# Shaping a minibinder to a helical patch on a DUF2695 protein

A mostly nonpolar helical surface gives a binder few directional cues. Burying hydrophobic side chains is generally favorable, but they must fit the relief of the surface, and nearby polar groups pay a price if they lose water without gaining a partner. This was the problem posed by a site on a DUF2695 domain-containing protein from Actinomycetes, where alanines and larger hydrophobic residues lay beside a glutamate and a glutamine. Nothing here rests on a binding experiment: the structures and outcomes were all computed.

Target sequence, possibly one domain of the protein: MTHTPATEAEEFVAELAEALTAPDPGECVFCYLARMTGQFGCDTTPRWARRWRERCAPRATALLRRLAARGGFCDCEVFLNGWSYRADLLVLDPDSGLLDWPLEDPACEGVRAGSTQGCALWVPRRRDR

Starting minibinder, 63 residues: NNMVKMMQKIIKVYKGFLERQIKKYEEEGDDKDPEIKMILTILRANYEEAVFIENEILPKLAQ

In the starting model, the binder's first helix placed M7, K9, I10, V13 and Y14 against a target surface stretching from E10 to L20 and including Q39 and F40. Its second helix brought I53, I57 and L61 to target A9, E10 and F12. At each step, a script mutated the running best, and the variant was compared with that design. Mutated positions always belong to the binder.

## 1. K to L at position 9

Changing K to L at position 9 made the modelled interface deteriorate. Binder K9 had rested against target F40, whereas the leucine variant could not be placed reliably. Leucine can suit an aromatic neighbor, so the loss suggested that this position needed lysine's reach or charged tip as well. The starting design remained the running best.

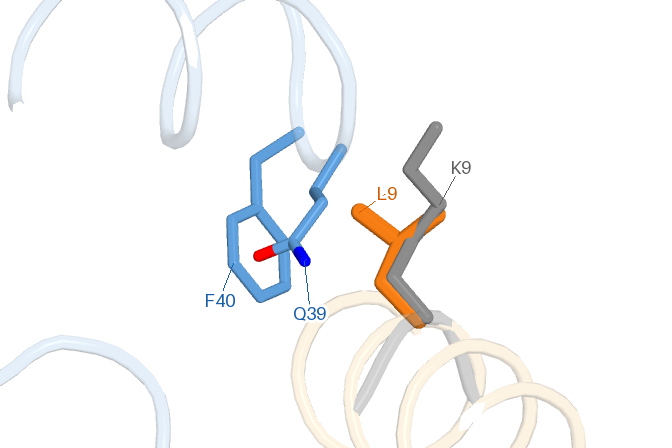
K to L at position 9, overlaid on the earlier pose, with the old side chain in gray, the new one in orange and target Q39 and F40 in blue. These views use one predicted model apiece and draw its polar contacts as dashes; the text follows the consensus of the predictions, so the two can differ.

## 2. M to K at position 3, I to V at position 10

With M to K at position 3 and I to V at position 10, the modelled interface improved. Neither residue at position 3 made a persistent contact. Binder V10 kept the isoleucine's contacts with target V13, L16 and A17 but no longer reached F40. A smaller branched side chain may have settled more easily here, although the contacts did not explain the gain or show which mutation caused it. Both were carried forward.

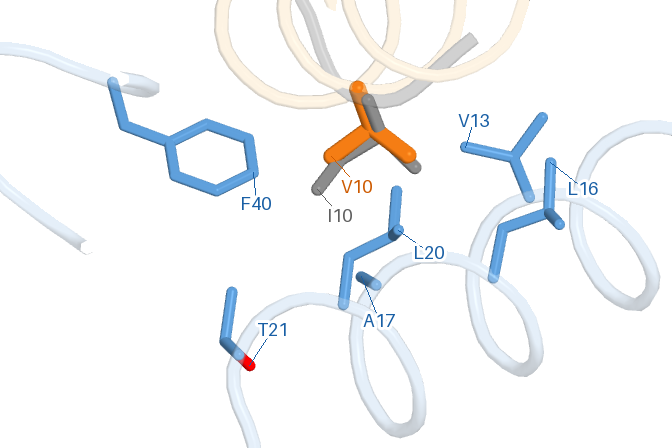
I to V at position 10, with target V13, L16, A17, L20, T21 and F40.

## 3. I to T at position 11, I to R at position 57

After I to T at position 11 and I to R at position 57, the modelled interface deteriorated sharply. Binder I11 had only grazed target V13 and L16, and binder I57 had sat against target A9. The variant had no dependable pose. Both mutations brought polar groups toward nonpolar surface, a plausible cost, and the pair was discarded.

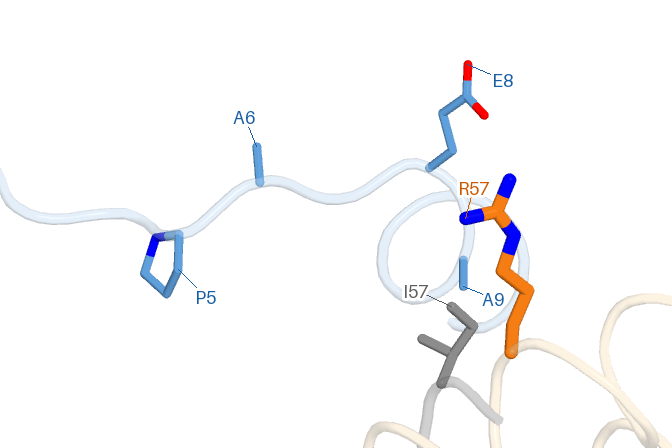
I to R at position 57, with target P5, A6, E8 and A9.

## 4. V to F at position 13

The mutation V to F at position 13 caused a large deterioration in the modelled interface. Binder V13 had nestled against target L20, Q39 and F40, and with phenylalanine the binder's placement became uncertain. The ring was probably too bulky for the space among those residues, so valine stayed.

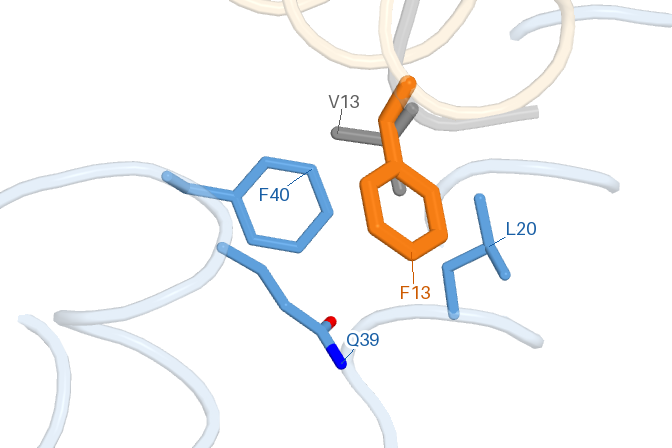
V to F at position 13, with target L20, Q39 and F40.

## 5. V to L at position 13, L to F at position 61

Combining V to L at position 13 with L to F at position 61 made the modelled interface deteriorate severely. The original residues had met target L20, Q39 and F40 from position 13 and target E10 from position 61. No reliable arrangement emerged for the variant. As in step 4, crowding at position 13 was a possible cause, though the new ring at position 61 could also have contributed. Neither mutation was kept.

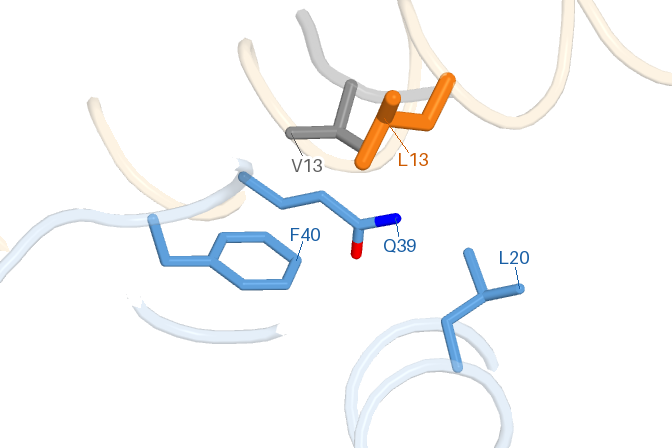
V to L at position 13, with target L20, Q39 and F40.

## 6. K to R at position 9

On changing K to R at position 9, the modelled interface improved. Arginine preserved the contact with target F40 and added a hydrogen bond to the backbone of target Q39. Its flat guanidinium group can lie against a ring while donating hydrogen bonds to carbonyl oxygens, which probably suited this edge of the site. The variant became the running best.

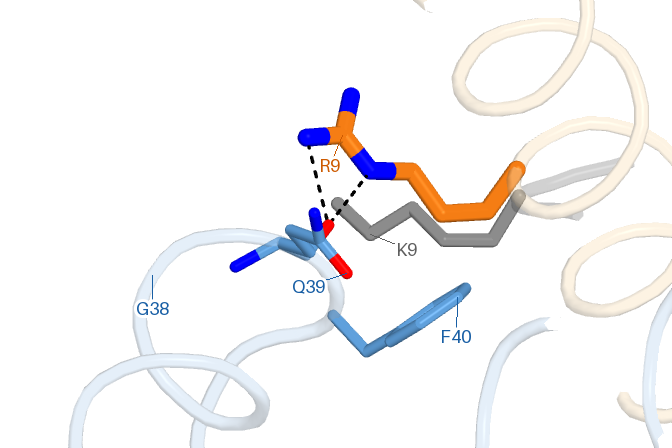
K to R at position 9, with target G38, Q39 and F40.

## 7. R to K at position 9, I to F at position 57

The modelled interface, given R to K at position 9 and I to F at position 57, deteriorated greatly. Lysine hydrogen-bonded to the backbone of target F40, replacing arginine's bond to Q39 and its packing against F40. Binder F57 spread from target A9 onto A6 and E10, while binder I53 lost A9. The ring may have shifted the second helix, but its effect could not be separated from the loss of arginine. Both mutations were dropped.

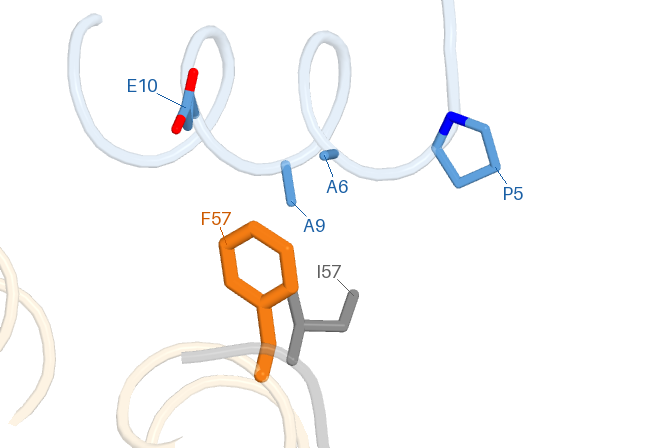
I to F at position 57, with target P5, A6, A9 and E10.

## 8. M to K at position 7, L to K at position 61

Introducing M to K at position 7 and L to K at position 61 led to a steep deterioration of the modelled interface. Binder M7 had covered target E10 and V13, and binder L61 had also met E10. Lysines near a glutamate might have offered charge pairing, yet the variant found no trustworthy pose. Nonpolar packing at one or both positions was probably worth more, and the running best was unchanged.

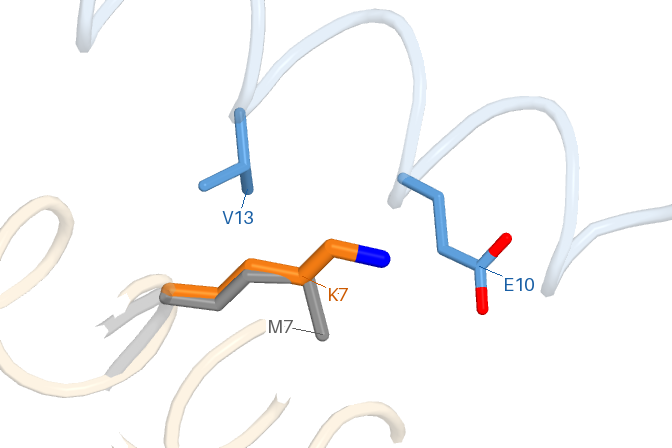
M to K at position 7, overlaid on the earlier pose, with target E10 and V13.

## 9. R to I at position 9, I to L at position 53

With R to I at position 9 and I to L at position 53, the modelled interface deteriorated markedly. The variant's position on the target was unresolved. Isoleucine could not supply arginine's hydrogen bond to target Q39, a likely cost, while leucine altered the branching of a side chain that had fitted against target A9 and F12. The pair was set aside without either effect being isolated.

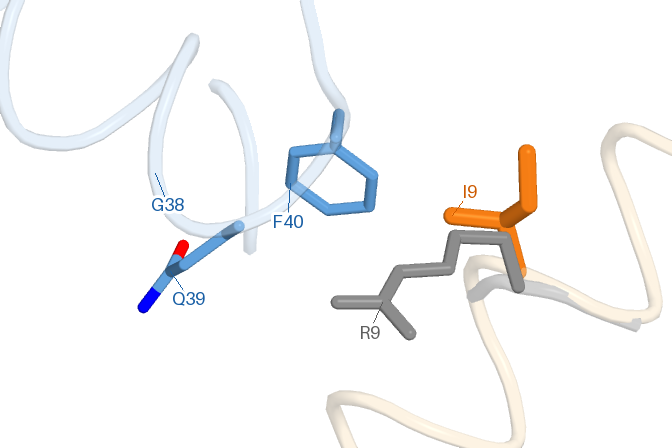
R to I at position 9, overlaid on the earlier pose, with target G38, Q39 and F40.

## 10. M to E at position 6, I to V at position 11

Pairing M to E at position 6 with I to V at position 11 made the modelled interface deteriorate. Binder E6 formed a salt bridge with target R47 in place of methionine's contact with F40. Binder V11 just brushed target V13, where isoleucine had also skimmed F12 and L16. The new charge pair may not have repaid the lost nonpolar contact, and neither mutation was retained.

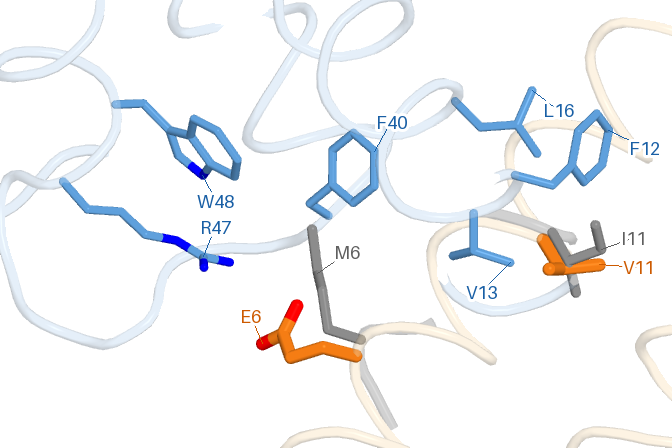
M to E at position 6 and I to V at position 11, with target F12, V13, L16, F40, R47 and W48.

## 11. V to A at position 10, L to V at position 61

Following V to A at position 10 and L to V at position 61, the modelled interface deteriorated heavily. Binder V10 had lain against target V13, L16 and A17, and binder L61 against target E10. The variant lacked a credible pose. Shortening both side chains may have left gaps, with alanine perhaps too small to fill the middle of the patch. The running best stood.

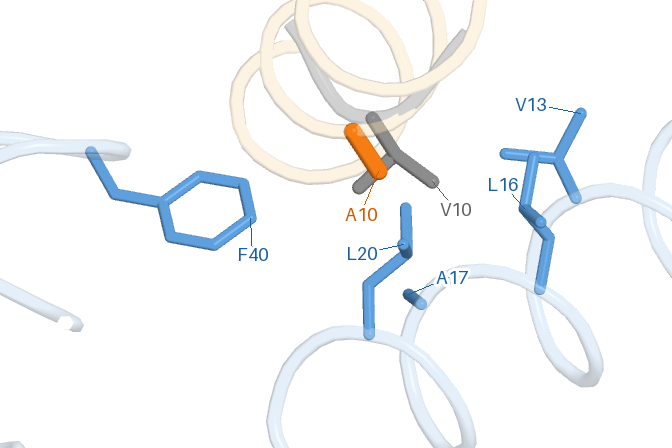
V to A at position 10, with target V13, L16, A17, L20 and F40.

## 12. R to M at position 9

Made alone, R to M at position 9 produced a major deterioration in the modelled interface. Arginine had engaged target Q39 and F40, but the methionine variant could not be located with confidence. Methionine is long and flexible but has no charge or side-chain hydrogen-bond donor, so reach alone seemed insufficient. Arginine was kept.

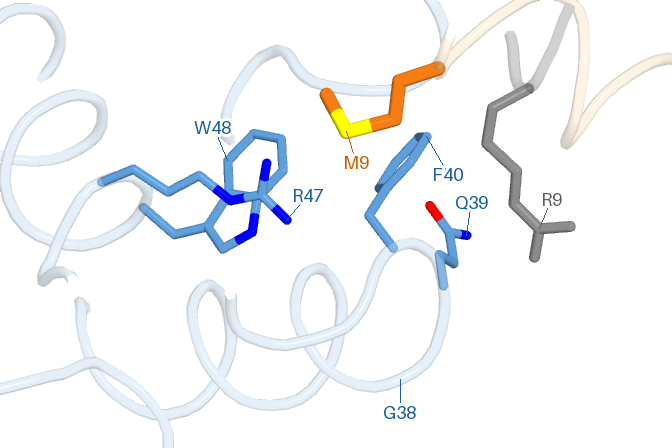
R to M at position 9, with target G38, Q39, F40, R47 and W48.

## 13. R to T at position 9, I to V at position 57

When R to T at position 9 accompanied I to V at position 57, the modelled interface deteriorated substantially. No dependable complex was predicted. Threonine, although polar, was probably too short to replace arginine at target Q39 and F40, and valine offered less surface to target A9. Either could have mattered, and both were discarded.

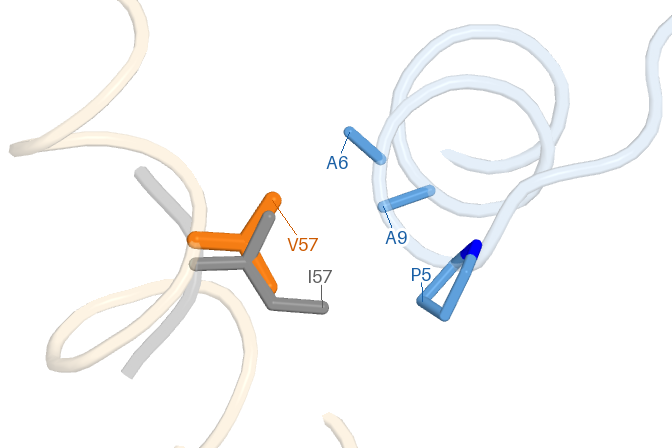
I to V at position 57, with target P5, A6 and A9.

## 14. Y to F at position 14, I to Y at position 57

Together, Y to F at position 14 and I to Y at position 57 made the modelled interface deteriorate sharply. Binder F14 met target F12 and L16 just as tyrosine had. Binder Y57 extended from target A9 to A6 and E10, hydrogen-bonding to E10 and the backbone of A6. Binder M6 gained target W48 and binder I53 gained target V13, while binder L61 lost target E10. These mostly richer contacts did not account for the outcome, though they hinted that the helices had shifted. The variant was not adopted.

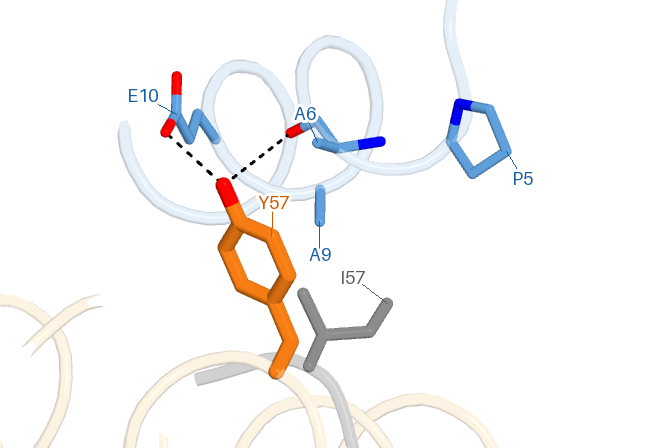
I to Y at position 57, with target P5, A6, A9 and E10.

## 15. I to L at position 11, L to I at position 61

With I to L at position 11 and L to I at position 61, the modelled interface improved. Binder L11 settled against target V13, which isoleucine had only skimmed along with F12 and L16. The contact at position 61 moved from target E10 to A6. Elsewhere, binder K3 formed a salt bridge with target E10, binder M7 reached target A9, and binder M6 lost target F40. Since both mutations altered branching without changing size, a subtle reseating was a plausible explanation. They entered the running best together.

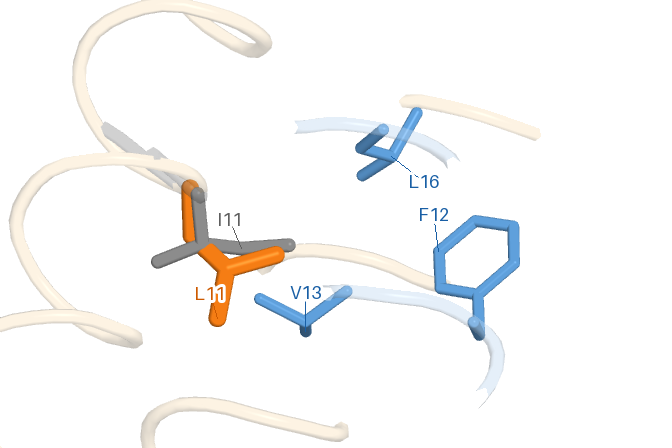
I to L at position 11, with target F12, V13 and L16.

## 16. I to K at position 57, I to L at position 61

The combination of I to K at position 57 and I to L at position 61 brought a large deterioration in the modelled interface. Binder I57 had by now been touching target P5 and A9, and lysine retained only A9. Leucine at position 61 still met target A6, but binder M7 lost target A9. A charged side chain probably suited the proline and alanine surface poorly, although the reversal at position 61 could have shared the cost. Both isoleucines stayed.

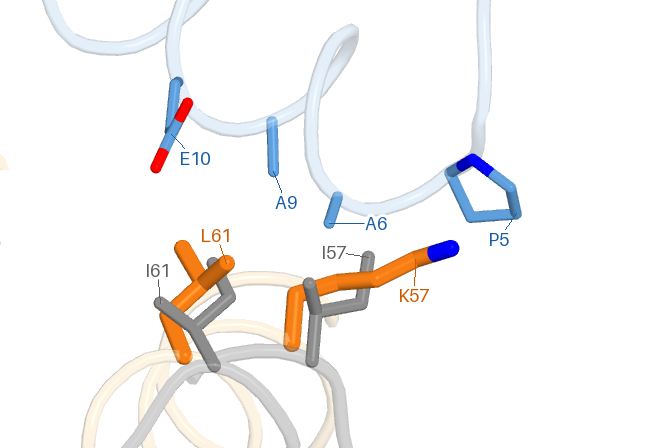
I to K at position 57 and I to L at position 61, with target P5, A6, A9 and E10.

## 17. K to E at position 3, E to F at position 49

After K to E at position 3 and E to F at position 49, the modelled interface deteriorated. Lysine's packing and salt bridge with target E10 disappeared, and the glutamate found no lasting partner. Binder F49 made fuller contact with target F12, which E49 had merely grazed. Binder M6 regained target F40 and binder I61 reached target E10, while binder M7 lost target A9. Placing like charges near each other may have outweighed the aromatic contact. The pair was not kept.

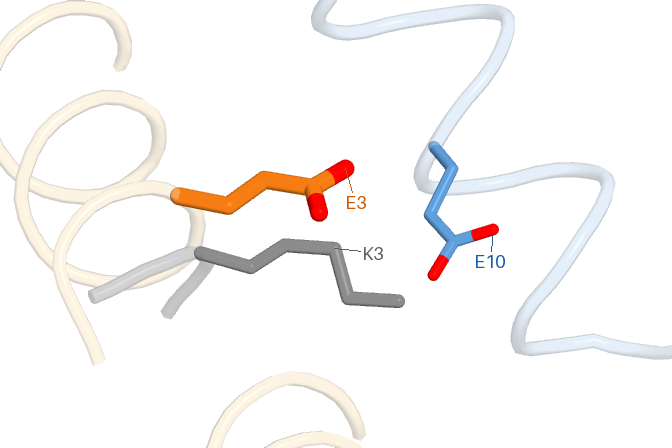
K to E at position 3, with target E10.

## 18. R to K at position 9

Changing only R to K at position 9 made the modelled interface deteriorate. Lysine still lay against target F40, but the hydrogen bond to the backbone of target Q39 was gone. Because the charge was preserved, this result and step 6 pointed to arginine's reach and bonding geometry as its likely advantage. Arginine remained.

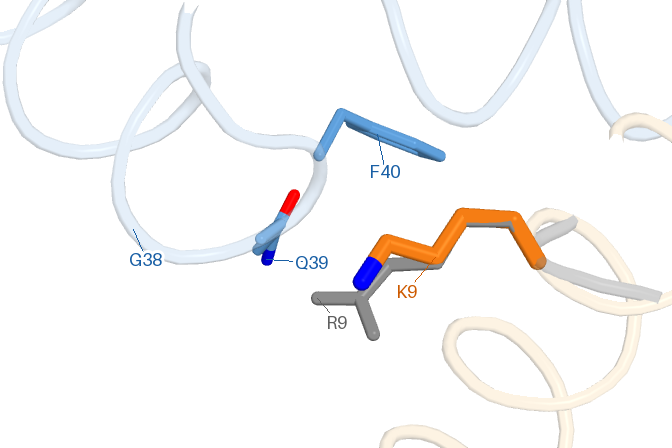
R to K at position 9, with target G38, Q39 and F40.

## The final design

The overall best was the design from step 15, which differed from the start at binder K3, R9, V10, L11 and I61. Its modelled interface was greatly improved over the original and was predicted with confidence.

Final sequence: NNKVKMMQRVLKVYKGFLERQIKKYEEEGDDKDPEIKMILTILRANYEEAVFIENEILPKIAQ

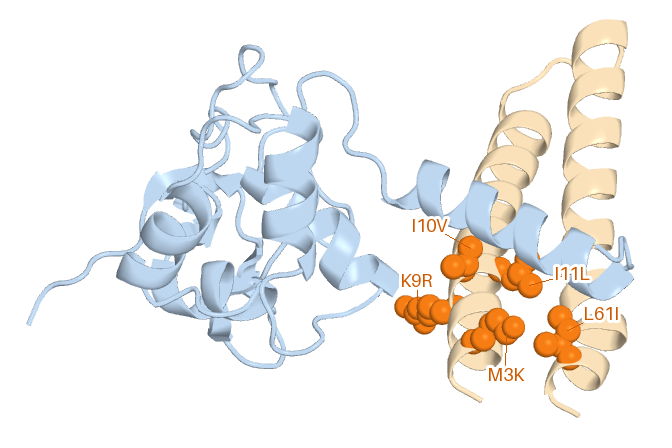
The whole final complex, with the target in pale blue, the binder in pale orange and side chains that differ from the start as orange spheres.

## What the target wanted from a binder

The predictions favored a closely fitted nonpolar center. On the first helix, this meant valine at position 10 against target V13, L16 and A17, and valine at position 13 against target L20, Q39 and F40. Binder M7, L11 and Y14 filled out the surface. On the second helix, isoleucines at positions 53, 57 and 61 covered target F12, P5, A9 and A6. Most of these preferences came from paired mutations and were therefore tentative.

Polar groups were favored at the edges. The clearest preference was arginine at position 9, lying against target F40 and hydrogen-bonding to the backbone of Q39. Lysine at position 3 complemented target E10, though its contribution was never isolated.

The predictions argued against uncharged residues at position 9, larger ones at position 13, and aromatic or positively charged ones at position 57. Added hydrogen bonds and salt bridges did not rescue variants that also altered the surrounding packing.